# Substitutions in a minibinder designed against ribosomal protein uS8

The target was small ribosomal subunit protein uS8 from Candidatus Lambdaproteobacteria bacterium.

Target sequence: MTDPVADFLTHLRNATMRRHASVDTSSSKLKLEIARVFKEEGFIAGFTAYTNESGKARLAVELKYDEQGDSVIRGVKRISRPGLRRHAGYDEILPVYNGQGIAVVTTSQGVMTDQACRTHQVGGEILCHIW

Starting binder sequence: GKKEQKRILKALRKRQKKILKESRHTQPKASRKRFKENTSTYLNLAKASVEEAAFEHFIALAIRLMEKFVAAQ

Co-folded model of the target and the binder:
Amino acid sequence: MTDPVADFLTHLRNATMRRHASVDTSSSKLKLEIARVFKEEGFIAGFTAYTNESGKARLAVELKYDEQGDSVIRGVKRISRPGLRRHAGYDEILPVYNGQGIAVVTTSQGVMTDQACRTHQVGGEILCHIW
Amino acid sequence: GKKEQKRILKALRKRQKKILKESRHTQPKASRKRFKENTSTYLNLAKASVEEAAFEHFIALAIRLMEKFVAAQ
Repeated sequence: MTDPVADFLTHLRNATMRRHASVDTSSSKLKLEIARVFKEEGFIAGFTAYTNESGKARLAVELKYDEQGDSVIRGVKRISRPGLRRHAGYDEILPVYNGQGIAVVTTSQGVMTDQACRTHQVGGEILCHIW
Repeated sequence: GKKEQKRILKALRKRQKKILKESRHTQPKASRKRFKENTSTYLNLAKASVEEAAFEHFIALAIRLMEKFVAAQ
């Protein structure tokens, strides 16, 4: 059983450990929504959807490092997986890394952070944590 | 178009090589390796891109890395 989101997160973690500027991977709507949230929350510098020479949809993520050269992403964890989905109401989502990180949640109103879930009073499937 | 894009890529690969050669005495080996890998990544992404906007974006990122590296010393 494949888990493209887990693969995406693993590629991000590995690339930050190696201090690469970018991660290039296959594009999907869900990956684009996760990248958008990561960008909005300041964990990545940007992302670009493009089509390669073979006609495949791709996603390039620009990684972010502080002035000391350390990765802004400290950790990332896949929460909901094929075969063991994790759902929560907006009031059941615990702070990530003592509030220094976020949970990314897919909801009926779109992909958003745990804080956005509380503001909009919607719950959903917890895709991942990043800190 | 495509011919102009190939010309741009050729010029930037030449610029990358010149910067690397000139940095032999002013930058550590690890820093020069990271610069080469990161700029090559963006030039390769630009080459692989069908959309002109994506090409231009990746080129801009490569140029930004080159300018930052040169400015560092």

All structures and effects on binding described here were computed predictions, at best reasonable estimates, and none was measured.

## Helices 2 and 3 and their connecting loop

The first round combined L45N and A54N in the starting binder. Leu45, in helix 2, lay against target Asp24 and Tyr50, while Ala54, in helix 3, only grazed target Thr48 and Tyr50. The variant was predicted to bind worse and was discarded. It had no reliable docked position, perhaps because polar amides covered the target's aromatic ring poorly.

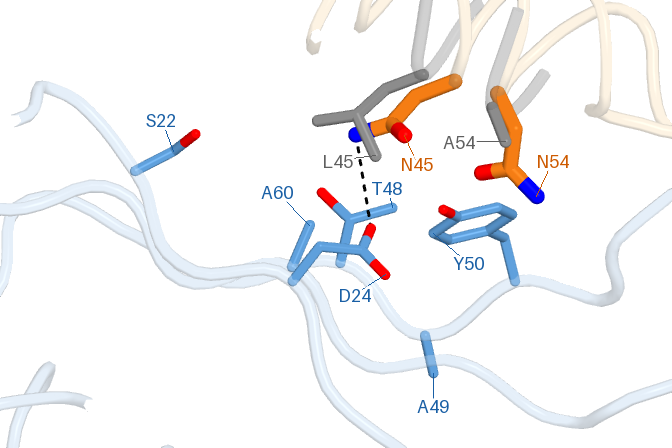
L45N and A54N near target Asp24, Thr48 and Tyr50, with old side chains in gray, new ones in orange and target residues in blue. These views use one predicted model apiece and draw its polar contacts as dashes; the description keeps to bonds found in a majority of the models.

Round 2 paired E51I with H57L. The binder's loop residue Glu51 rested on target Tyr50 and Thr51 and hydrogen-bonded to the latter's backbone and side chain, while His57, in helix 3, touched and hydrogen-bonded to target Thr48. In silico, affinity fell sharply. The binding mode became uncertain, plausibly because neither hydrocarbon side chain could form those bonds.

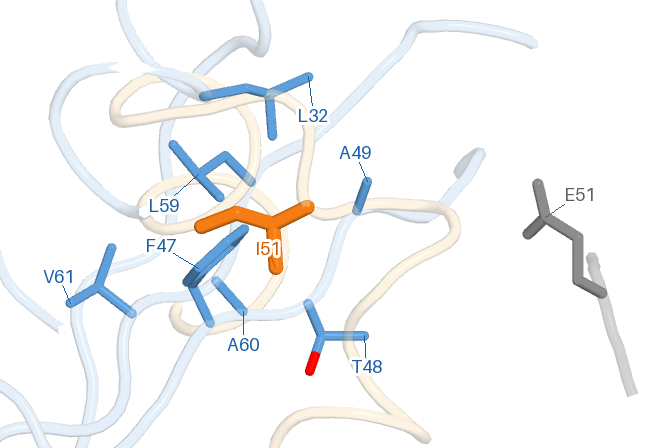
E51I, overlaid on the parent's pose, with target residues including Phe47, Thr48 and Ala60.

Round 3 introduced A48S and S49A. Ala48, at the end of helix 2, shared a backbone hydrogen bond with target Glu53, and Ser49, in the loop, brushed target Tyr50 and Thr51. Their predicted effect was to improve binding, and the variant became the parent, the design on which later substitutions were made. Ser48 kept the backbone bond, and Ala49 now sat against target Tyr50. A methyl group probably suited the ring better than a hydroxyl, although the two substitutions were not separated.

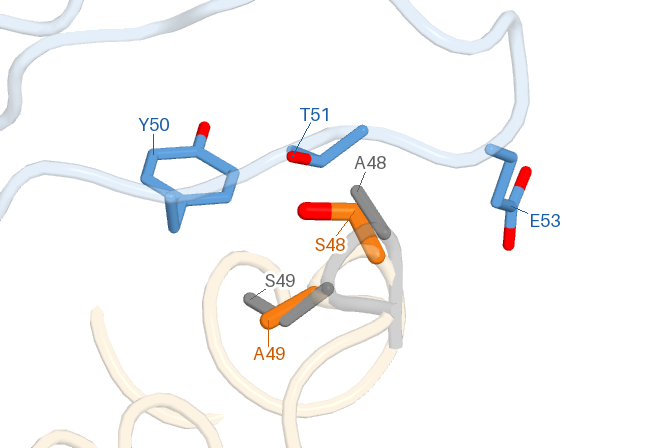
A48S and S49A beside target Tyr50, Thr51 and Glu53.

## The loop facing target Tyr50 and Thr51

Round 4 tested A49G alone, removing the methyl group that met target Tyr50. This variant was expected to bind far worse, and its placement was unresolved. Glycine presumably both gave up the ring contact and loosened the loop.

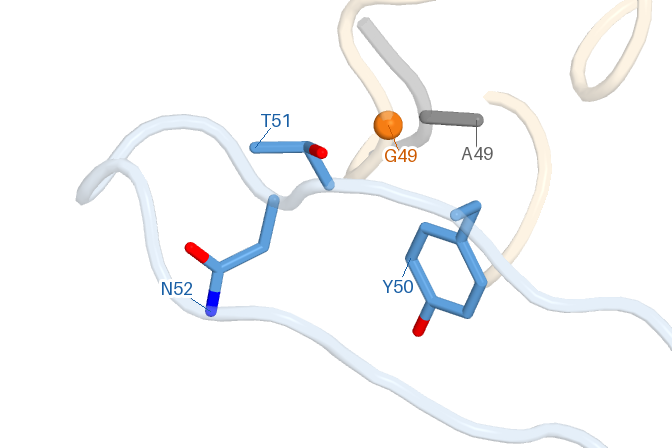
A49G beside target Tyr50, Thr51 and Asn52.

In round 5, L45P accompanied V50M. Binder Leu45 covered target Asp24 and Tyr50, while Val50 lay against target Thr51 and shared a backbone hydrogen bond with it. Computed affinity dropped steeply, and no dependable complex emerged. Proline, which lacks a backbone amide hydrogen, may have distorted helix 2, leaving the methionine's own effect unknown.

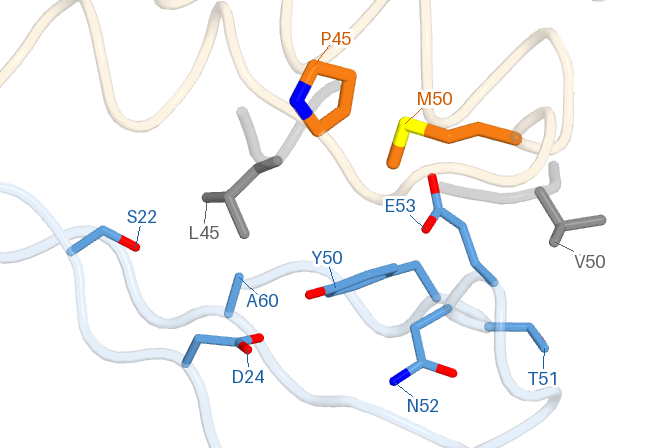
L45P and V50M, overlaid on the parent's pose, near target Asp24, Tyr50 and Thr51.

Round 6 applied A49S and E51S to two loop residues that touched target Tyr50, the second also bonding to target Thr51. Relative to the parent, the modelled effect was a large loss of binding, without a settled pose. Returning serine to position 49 may have undone the earlier gain, and serine at 51 was probably too short to replace glutamate.

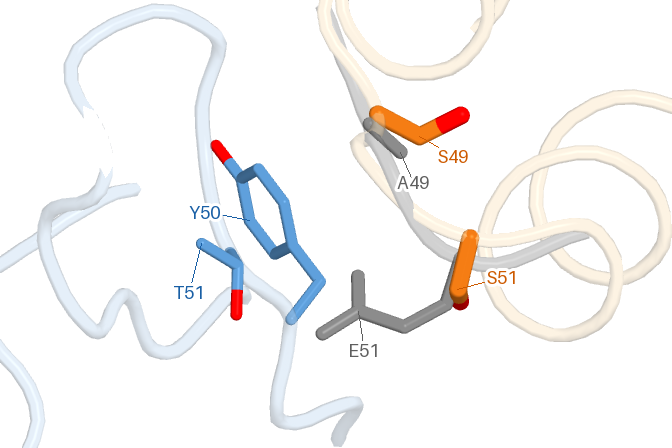
E51S and A49S, overlaid on the parent's pose, beside target Tyr50 and Thr51.

Round 7 shortened both binder residues that gripped target Thr51, through V50A and E51D. The prediction was for much weaker binding, with no trustworthy pose. Alanine offered less packing surface, and aspartate kept the charge but perhaps lacked the reach.

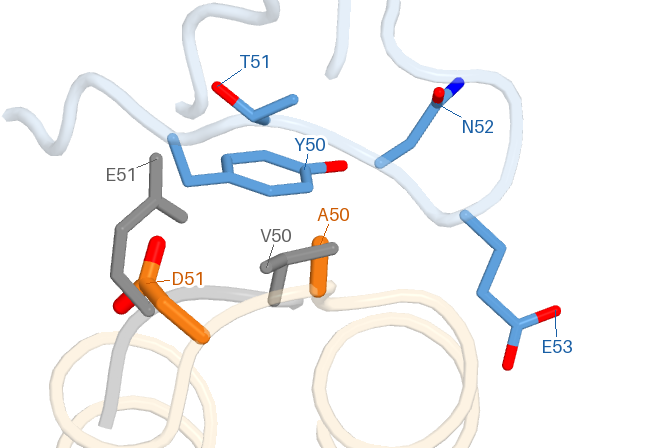
V50A and E51D near target Tyr50, Thr51 and Glu53.

## Helical contacts on either side of the loop

Round 8 combined Y42S and S48Q in helix 2, where Tyr42 rested on target Ala21 and Ser22 and Ser48 bonded through its backbone to target Glu53. In silico, affinity was greatly reduced, and docking was ambiguous. Loss of the broad aromatic surface was one likely cause, though the larger glutamine may also have crowded the helix end.

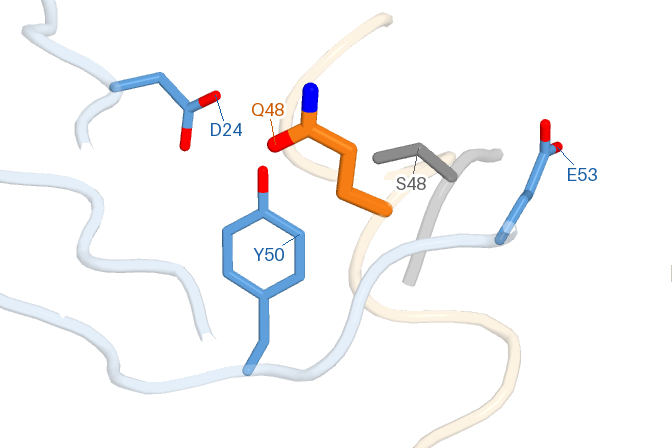
S48Q, overlaid on the parent's pose, near target Asp24, Tyr50 and Glu53.

Round 9 brought together N38Q and F58Y. Asn38, in helix 2, touched target Ala21 and hydrogen-bonded to its backbone, while Phe58, in helix 3, nestled against target Thr48, Tyr50 and Ala60. What these conservative substitutions did to predicted binding was reduce it severely. No clear pose remained to show whether the longer amide or the added hydroxyl was responsible.

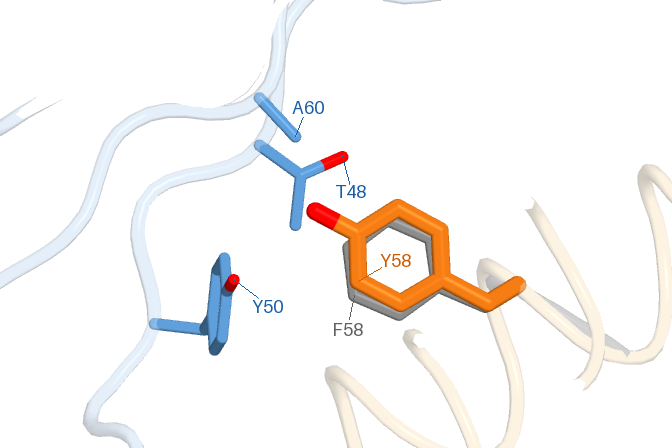
F58Y, overlaid on the parent's pose, against target Thr48, Tyr50 and Ala60.

In round 10, N38K and L45N altered the helix 2 contacts with target Ala21 and with target Asp24 and Tyr50, respectively. The variant was modelled as binding far worse and could not be placed reliably. Lysine, like glutamine, may have been too long for the backbone bond, while Asn45 again removed hydrophobic surface.

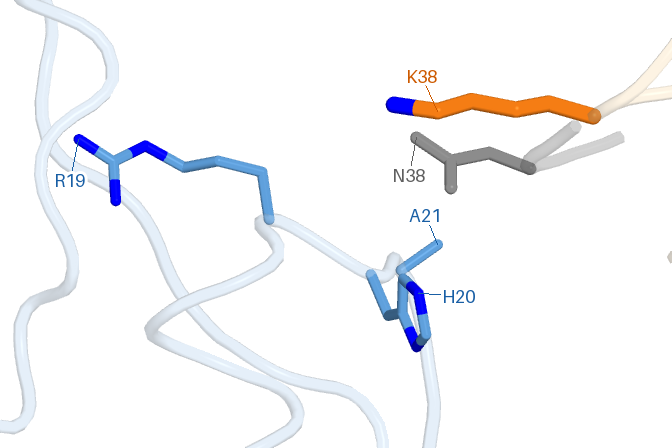
N38K beside target Arg19, His20 and Ala21.

Round 11 joined R34V to E51I. Arg34, in helix 2, made only glancing contact with target Arg19, whereas Glu51 was closely engaged with target Tyr50 and Thr51. Computed affinity declined markedly, and the pose was indeterminate. The recurrence of isoleucine from round 2 pointed to the lost glutamate bonds, without clearing the valine.

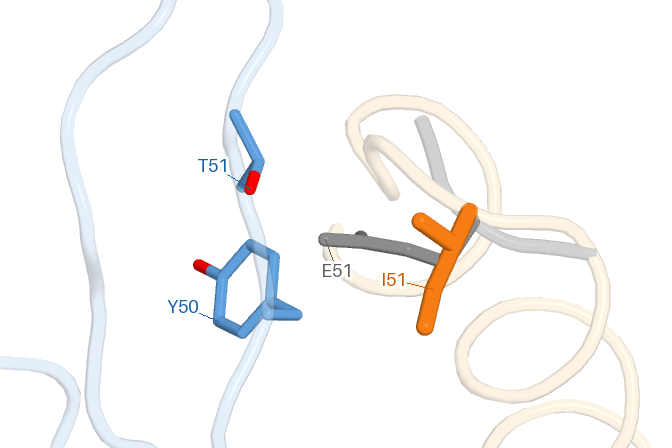
E51I, overlaid on the parent's pose, beside target Tyr50 and Thr51.

Round 12 used E51A and F58E to replace two binder residues that flanked target Tyr50. The expected effect was a major reduction in binding, again without a credible pose. Alanine could not supply the side-chain bonds to target Thr51, and a carboxylate was probably ill suited to the largely nonpolar site of Phe58.

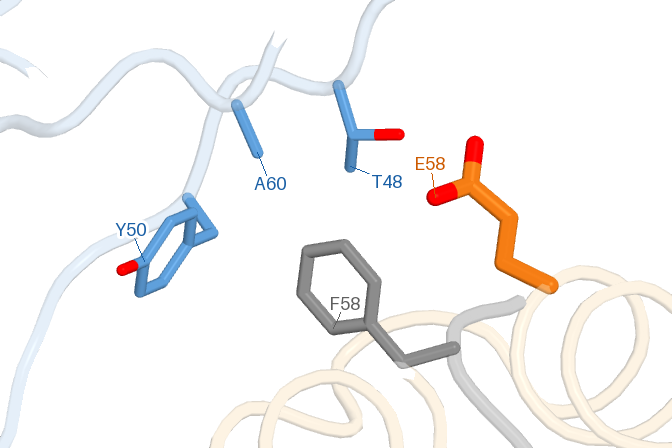
F58E, overlaid on the parent's pose, near target Thr48, Tyr50 and Ala60.

## Helix 2 and the contacts around target Tyr50

Round 13 made the single substitution T41Q in helix 2, where threonine scarcely reached target Ser22. This variant was predicted to bind better and became the parent. Gln41 lay against target Ser22 and hydrogen-bonded to its backbone, suggesting that the longer side chain had bridged a gap to the strand.

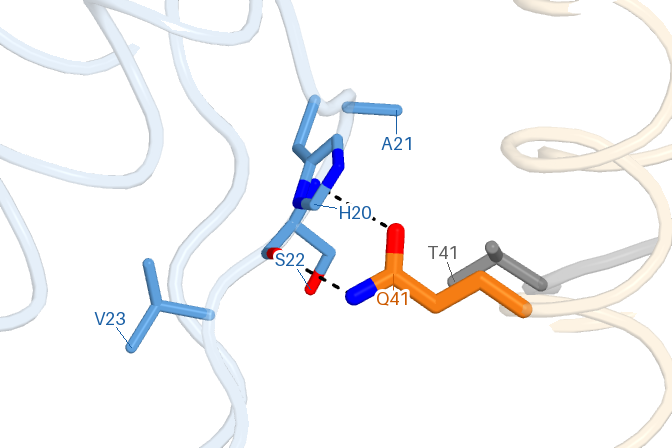
T41Q beside target His20, Ala21, Ser22 and Val23.

Round 14 paired E51D with H57R, altering the binder's hydrogen-bonding partners for target Thr51 and Thr48. In silico, affinity was much lower, and the arrangement of the complex was doubtful. Both replacements remained polar, so altered length or shape was a plausible explanation.

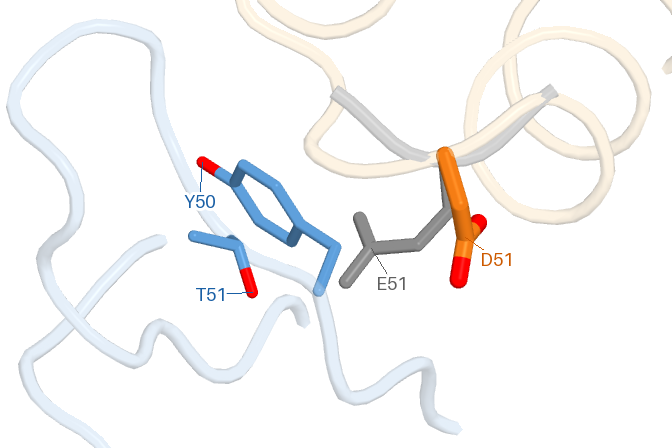
E51D, overlaid on the parent's pose, beside target Tyr50 and Thr51.

In round 15, L45K and S48H replaced the helix 2 residues that met target Asp24 and Tyr50 and the backbone of target Glu53. Their modelled effect was to weaken binding greatly, leaving no convincing pose. Any attraction between lysine and target Asp24 was apparently insufficient, and histidine may have been too bulky.

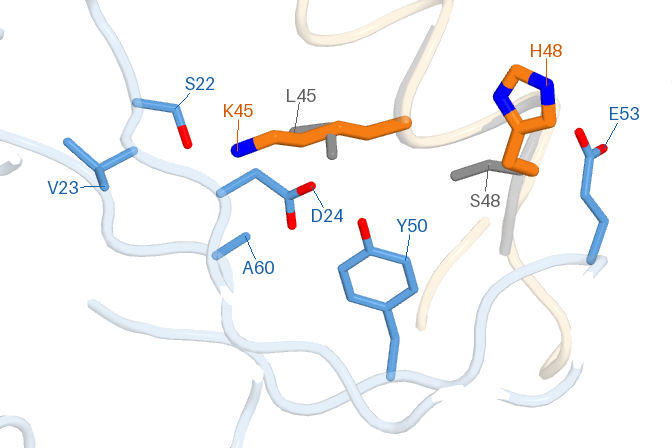
L45K and S48H, overlaid on the parent's pose, near target Asp24, Tyr50 and Glu53.

Round 16 examined E51D alone, at the loop position that lay on target Tyr50 and bonded to target Thr51. The variant was predicted to bind far worse and lacked a well-defined pose. Removing one methylene group was thus enough, implying that reach mattered and charge alone did not suffice. This substitution could by itself have explained rounds 7 and 14.

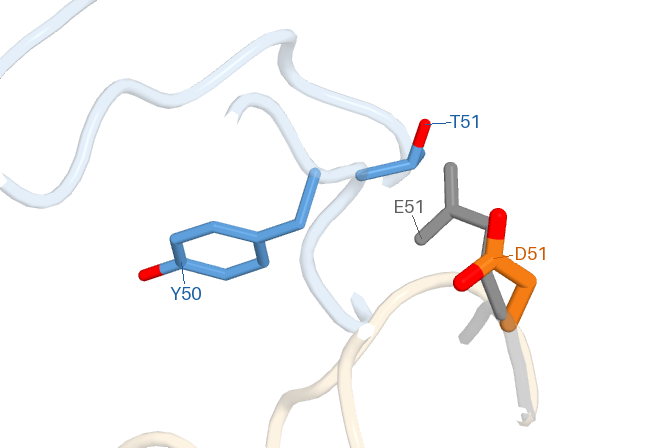
E51D as a single substitution, overlaid on the parent's pose, beside target Tyr50 and Thr51.

Round 17 combined S31E and L45M in helix 2. Ser31 had no persistent target contact, and Leu45 lay on target Asp24 and Tyr50. Computed affinity rose substantially, and both substitutions were kept. Glu31 likewise made no lasting contact, while Met45 retained target Asp24 but no longer packed against Tyr50, so the contacts did not explain the gain. Flexible methionine may have fitted more easily, or glutamate may have stabilized the helix.

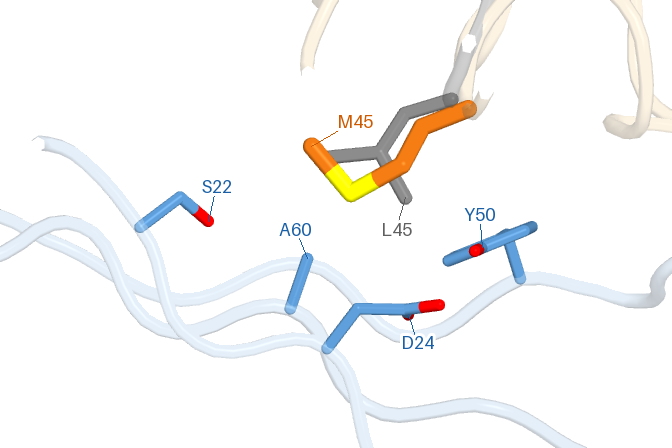
L45M near target Ser22, Asp24, Tyr50 and Ala60.

## The interface as a whole

The variant from round 17 was the best design overall, carrying S31E, T41Q, L45M, A48S and S49A. It was predicted to bind far better than the starting design, through a confidently modelled interface.

Final binder sequence: GKKEQKRILKALRKRQKKILKESRHTQPKAERKRFKENTSQYLNMAKSAVEEAAFEHFIALAIRLMEKFVAAQ

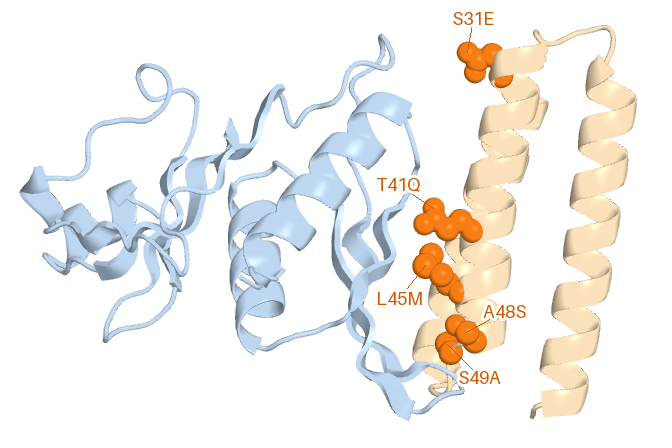
The final complex, with the target in pale blue, the binder in pale orange and side chains that differ from the start as orange spheres.

The predictions favored a binder that engaged two stretches of the target. Around target Thr48 to Glu53, single substitutions gave the clearest support to alanine at binder position 49, against Tyr50, and glutamate at 51, bonded to Thr51. Binder Ser48 and Val50 added backbone hydrogen bonds, His57 bonded to target Thr48, and Phe58 supplied an aromatic ring against target Thr48, Tyr50 and Ala60.

Along target Arg19 to Asp24, the predictions favored a long amide at binder position 41, bonded to the Ser22 backbone. With evidence only from paired substitutions, they also favored a short amide at 38, an aromatic ring at 42 and a hydrophobic side chain at 45, with Met45 accompanied by Glu31. In the final model, binder Arg34 lay on target Arg19, Leu65 touched target Ala21, and Arg64 formed a salt bridge with target Glu62, although the last two were never varied.

The predictions argued most directly against glycine at binder position 49 and aspartate at 51, and every other replacement tried for Glu51 also appeared in a much poorer variant. Less conclusively, they disfavored polar residues or proline at 45, larger side chains at 38 and 48, and replacement of Tyr42, Val50, His57 or Phe58.